Researcher: The target is a GCN5-related N-acetyltransferase 5-like domain-containing protein from Bacillota.

Target sequence: MLISYLFDNLKVEKIILDTNINNTRAQHVYEKLGFKKIATRINSFKNQLGVFQSSIDYELINNDFLI

Starting binder: SIEDLDLSPEDREAVRRALDWLTRVAEELDRRGVEVDESAVTVLMGYLNQALEAGEFPDDEETLEAMVEEAIRRVRAVRAQ

In silico complex, binder last:
């Protein structure tokens, strides 16, 4: 599993990622994997059509991942 | 394990495929001597995010090689700054 490989084999200390507020599948998955929402960035970037998008930042620290 | 997560069977399978695929990418980076640091992890998580959004995971070796090469390029660009 990627997360356990990163933490246990490669000794990564934390994992940070972001996802679009509209990517609800990814949000659900990250929260079930133990990631913590750390920020919401409203209208922070534009897509290819020039439409503003919002994102959510997640973090998982090595001692906090799902056991 | 993934099996212990409270996810629908469809979401659980999607997560498994994505994580297994990206583990192969991470292993190949390590085997090539590319340090899997914070920047490389960010690239890998970006691929996971895209896969979860699309519900689609690559399964051919040409796509694996392309992802590894792109990850190497991004890591090297960050380190050069």

Modeller: All structures and binding effects here come from computation, not measurement.

Researcher: How would you describe the impact of the binder mutations D6G, L7M and N49T on binding?

Modeller: Negligible, most likely, so the starting design stays. In the binder's opening loop, Gly6 loses a faint contact and Met7 settles against target Val29. On helix 2, Thr49 still hydrogen bonds to target Asn23 and Tyr30, though no longer to Thr19.

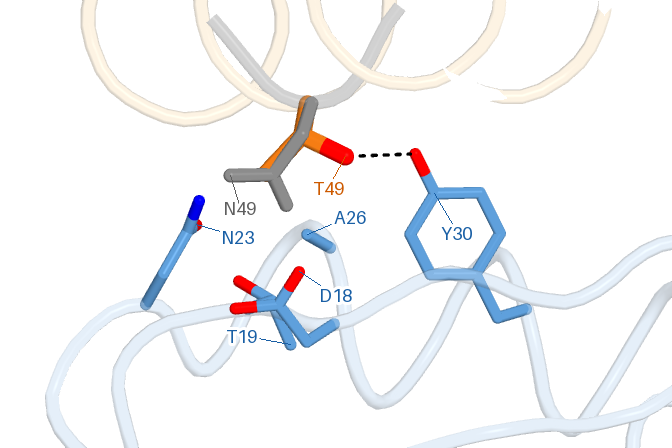
N49T beside target Thr19, Asn23 and Tyr30, with the old side chain gray, the new one orange and the target blue. The close-ups each come from a single predicted structure, whose polar contacts are dashed; a bond that most other predictions lack is treated as absent in the text.

Researcher: Would L19F, L44Y and L52G hurt how this binder sticks?

Modeller: Yes, they're predicted to hurt badly, leaving no reliable bound structure. Binder Leu19 lay against target Met1 and Leu2, and Leu52 against Ala26, Val29 and Tyr30. Glycine may strip that cover and loosen the helix, while the two new aromatic rings may crowd the interface.

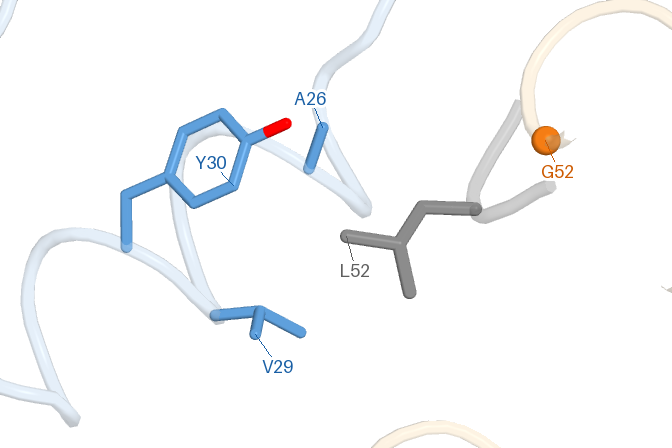
L52G overlaid on the earlier pose, near target Ala26, Val29 and Tyr30.

Researcher: After T23N, V41R and N49Y, does the binder attach better?

Modeller: No, it's expected to attach far less well, with no dependable placement. Binder Val41 sat among target Leu6, Val12 and Ile15, an oily patch ill suited to arginine's charge. The hydrogen bonds from binder Thr23 and Asn49 are also at risk, so the cause is uncertain.

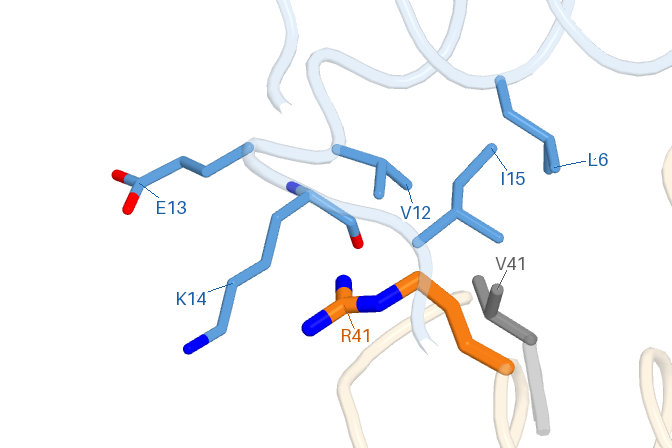
V41R overlaid on the earlier pose, near target Leu6, Val12 and Ile15.

Researcher: What impact do E27N and E38I have?

Modeller: Negative, most likely. Binder Glu27, on helix 1, rested on target Tyr5, which the shorter asparagine seems unable to reach. Ile38 only grazes the target, and binder Val41 loses its contacts with target Val12 and Ile15.

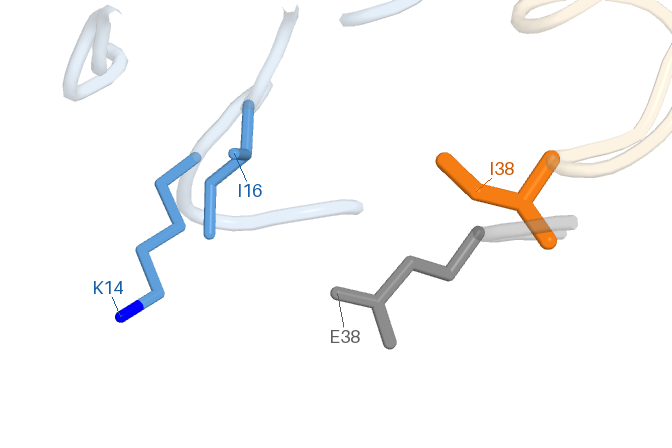
E38I near target Lys14 and Ile16.

Researcher: Would D30Q and N49D hurt?

Modeller: No, they should help, actually, and this becomes the best design so far. Binder Gln30 keeps the contact with target Leu10. Asp49 keeps the hydrogen bonds to target Thr19, Asn23 and Tyr30 and adds one from its backbone to Asn23. A carboxylate is a good acceptor for such donors, but either mutation could be responsible.

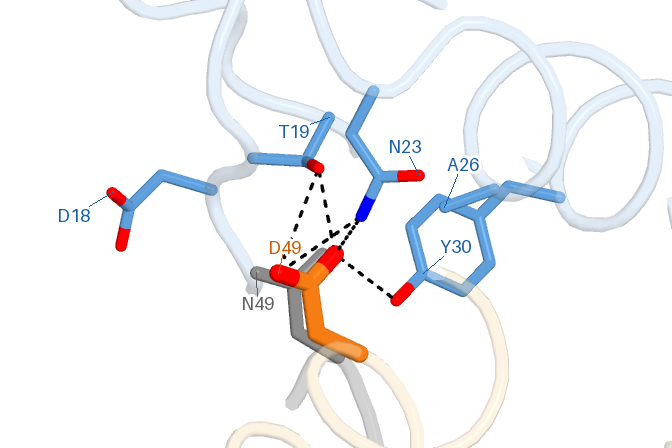
N49D among target Thr19, Asn23 and Tyr30.

Researcher: Does it attach better after V15T, E38L and L44G?

Modeller: No, far less well in the prediction, which finds no convincing complex. Binder Val15 touched target Val29, and Leu44 had come to rest on target Leu2. A polar threonine and a glycine plausibly undermine both nonpolar contacts. Glu38 was only marginally involved.

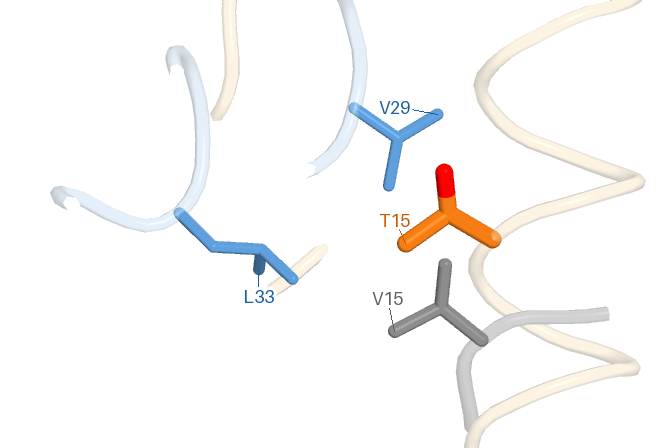
V15T near target Val29 and Leu33.

Researcher: How would you describe the effect of L7M, A14R and E27K?

Modeller: Negligible, most likely, so they aren't kept. Binder Met7 only brushes the target where Leu7 pressed on its Val29 and Lys32, and Arg14 finds no lasting partner. Lys27 still lies on target Tyr5, suggesting that reach matters more there than charge.

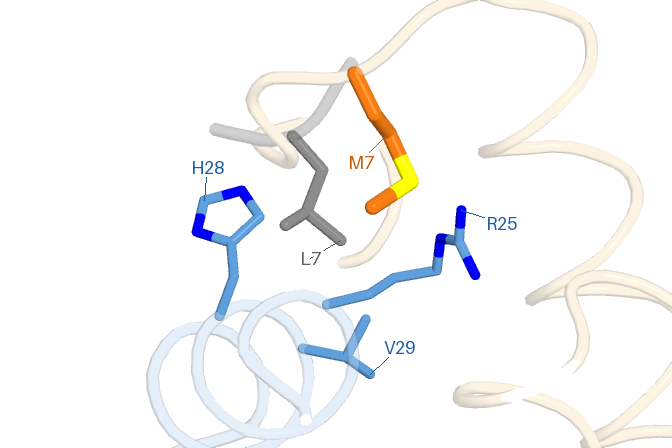
L7M near target Arg25, His28 and Val29, with the old binder overlaid on the new pose.

Researcher: Would S1V, L22K and L44H hurt?

Modeller: Yes, they're predicted to hurt severely, and no trustworthy pose emerges. Binder Ser1 hardly met the target, but Leu22 and Leu44, from separate helices, both contacted target Leu2. Surrounding that leucine with charged or polar groups is probably costly.

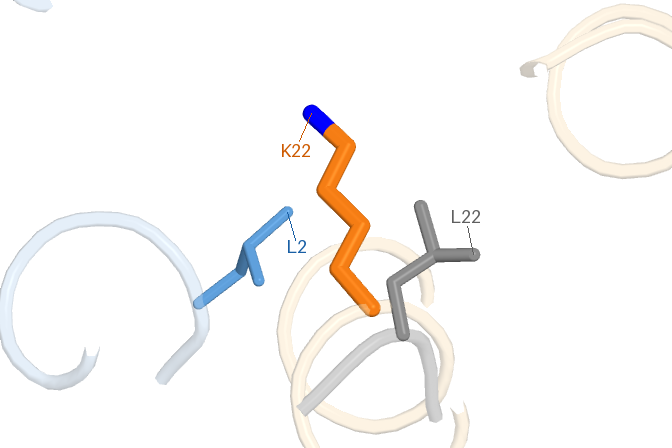
L22K overlaid on the earlier pose, beside target Leu2.

Researcher: Does the binder attach better with I2V and D6L?

Modeller: No, it's modelled about as before, and the best design so far stands. Binder Val2 lets go of target Met1. Leu6 trades the aspartate's salt bridge with target Lys32 for contact with His28, while binder Asp4 takes over that bridge. The loop seems adaptable.

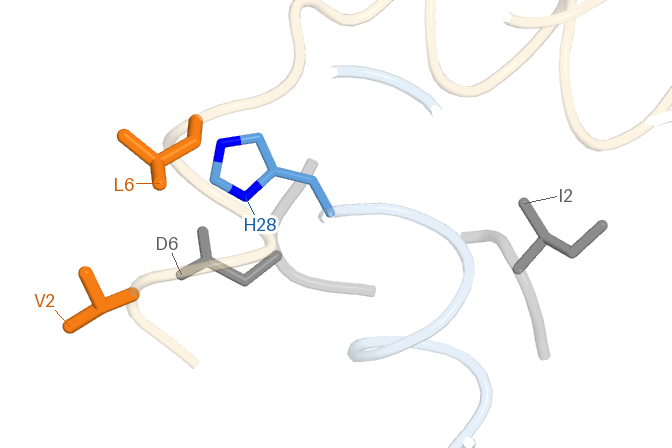
D6L and I2V with target His28, the old binder overlaid on the new pose.

Researcher: What is the impact of D6L, M45R and L48A?

Modeller: Strongly negative, most likely, with no credible bound arrangement. D6L was tolerated in the previous step, which points to helix 2. There, binder Met45 covered target Ile15 and Leu17, and Leu48 met Tyr30. Arginine would bring charge onto nonpolar strand residues, and alanine could leave a gap.

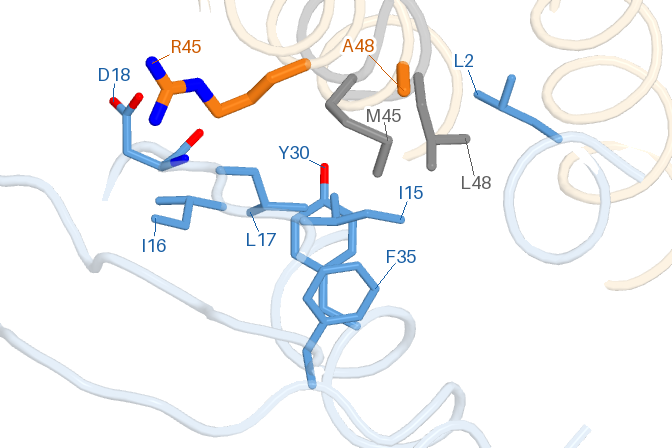
M45R and L48A overlaid on the earlier pose, near target Ile15, Leu17 and Tyr30.

Researcher: Would S1M, L52E and G55V hurt?

Modeller: Yes, the predicted harm is large, and the binder can't be placed with confidence. Its Ser1 and Gly55 only skimmed the target. The likelier problem is glutamate replacing Leu52 against target Ala26, Val29 and Tyr30, where it would be largely cut off from water.

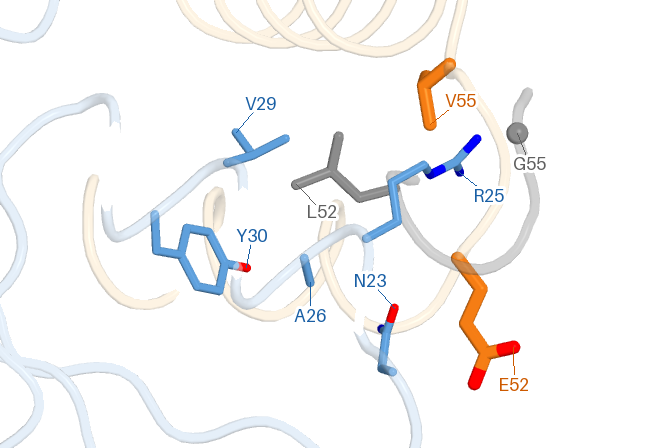
L52E and G55V near target Arg25, Ala26, Val29 and Tyr30.

Researcher: After A26V, E27F and M45R, does it attach better?

Modeller: No, it's expected to attach much less well, again without a reliable pose. Binder Ala26 and Glu27 both touched target Tyr5, and bulkier replacements may crowd it. M45R has now appeared in two such collapses, which casts suspicion on it, though it never comes alone.

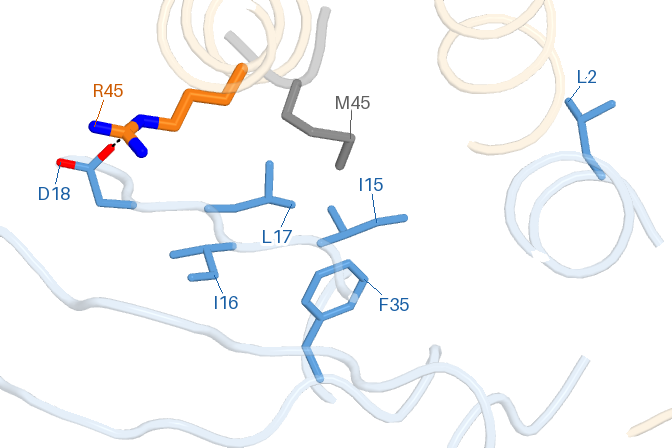
M45R near target Ile15 and Leu17.

Researcher: How do E27Q, V36I and E53L affect binding?

Modeller: Positively, most likely, making this the best design so far. Each keeps its target partner: Gln27 has Tyr5, Ile36 in the connecting loop has Leu10, and Leu53 has Asn23. Added nonpolar surface or the removal of two negative charges could help, but the contacts don't settle it.

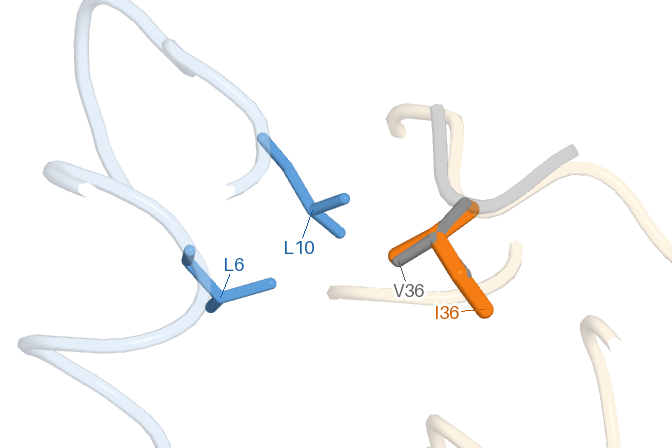
V36I near target Leu6 and Leu10.

Researcher: Would A14V, T42R and L64F hurt?

Modeller: No, they should help, and all are carried forward. Binder Val14 just grazes target Arg25, as alanine did, while Arg42 and helix 3's Phe64 make no lasting target contact. The contacts don't explain the gain.

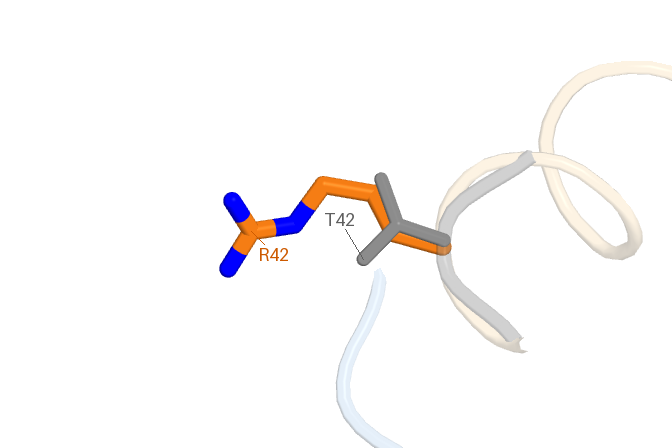
T42R, with no target residue close enough to be drawn.

Researcher: Does it attach better after T23S, V41I and G55P?

Modeller: No, it's predicted to attach less well. Binder Ile41 adds contact with target Val12, but Ser23 loses threonine's hydrogen bonds to the backbone of target Met1 and Leu2, along with its Tyr5 contact. Pro55 loses a faint touch on target Arg25.

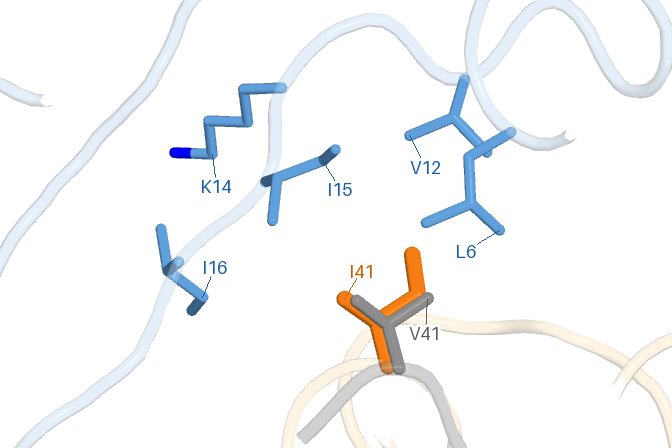
V41I near target Leu6, Val12 and Ile15.

Researcher: And the impact of just T23S and G55P?

Modeller: Negative, most likely, so the loss doesn't require V41I. Binder Ser23 again lacks those hydrogen bonds, and Leu19 again slips off target Leu2. Threonine's methyl group may hold its hydroxyl in position, although the proline could also be to blame.

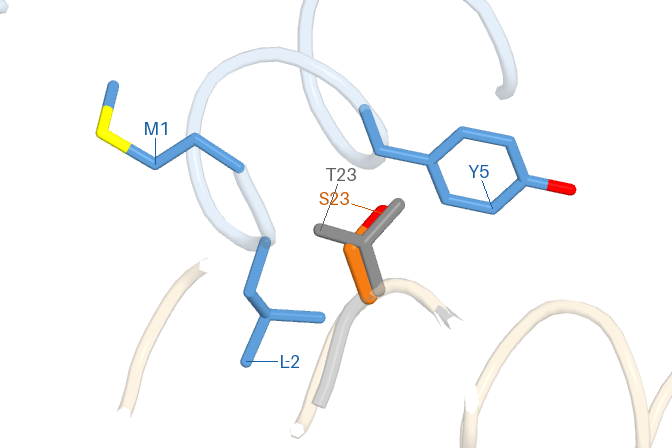
T23S near target Met1, Leu2 and Tyr5.

Researcher: Which design comes out best overall?

Modeller: The one carrying A14V, E27Q, D30Q, V36I, T42R, N49D, E53L and L64F. It's predicted to bind far better than the start, with a confidently modelled interface.

Final binder: SIEDLDLSPEDREVVRRALDWLTRVAQELQRRGVEIDESAVRVLMGYLDQALLAGEFPDDEETFEAMVEEAIRRVRAVRAQ

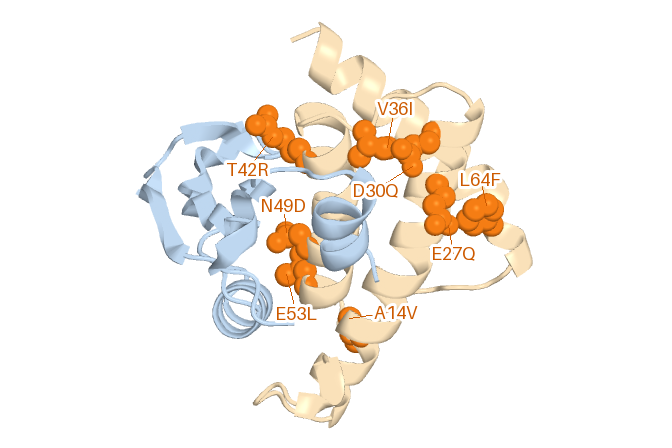
The final complex, with the target pale blue, the binder pale orange and the changed side chains as orange spheres.

Researcher: What does this target want from a binder?

Modeller: The predictions favor a broad nonpolar face, though the mutations came in groups and individual roles are inferred. Binder Leu19, Leu22 and Leu44 surround target Leu2. Binder Val41 and Met45 cover target Leu6, Ile15 and Leu17, and binder Ile36 meets Leu10. Binder Val15, Leu48 and Leu52 cover the target helix bearing Val29 and Tyr30.

They also favor a few well-placed polar groups: binder Thr23 bonding to the target's first two residues through their backbone, Asp49 bonding to target Thr19, Asn23 and Tyr30, and long side chains such as glutamine at binder positions 27 and 30 reaching target Tyr5.

The binder's opening loop appears forgiving. The predictions argue against shortening its residues 23 or 27, and most strongly against putting charges or glycines into the nonpolar face.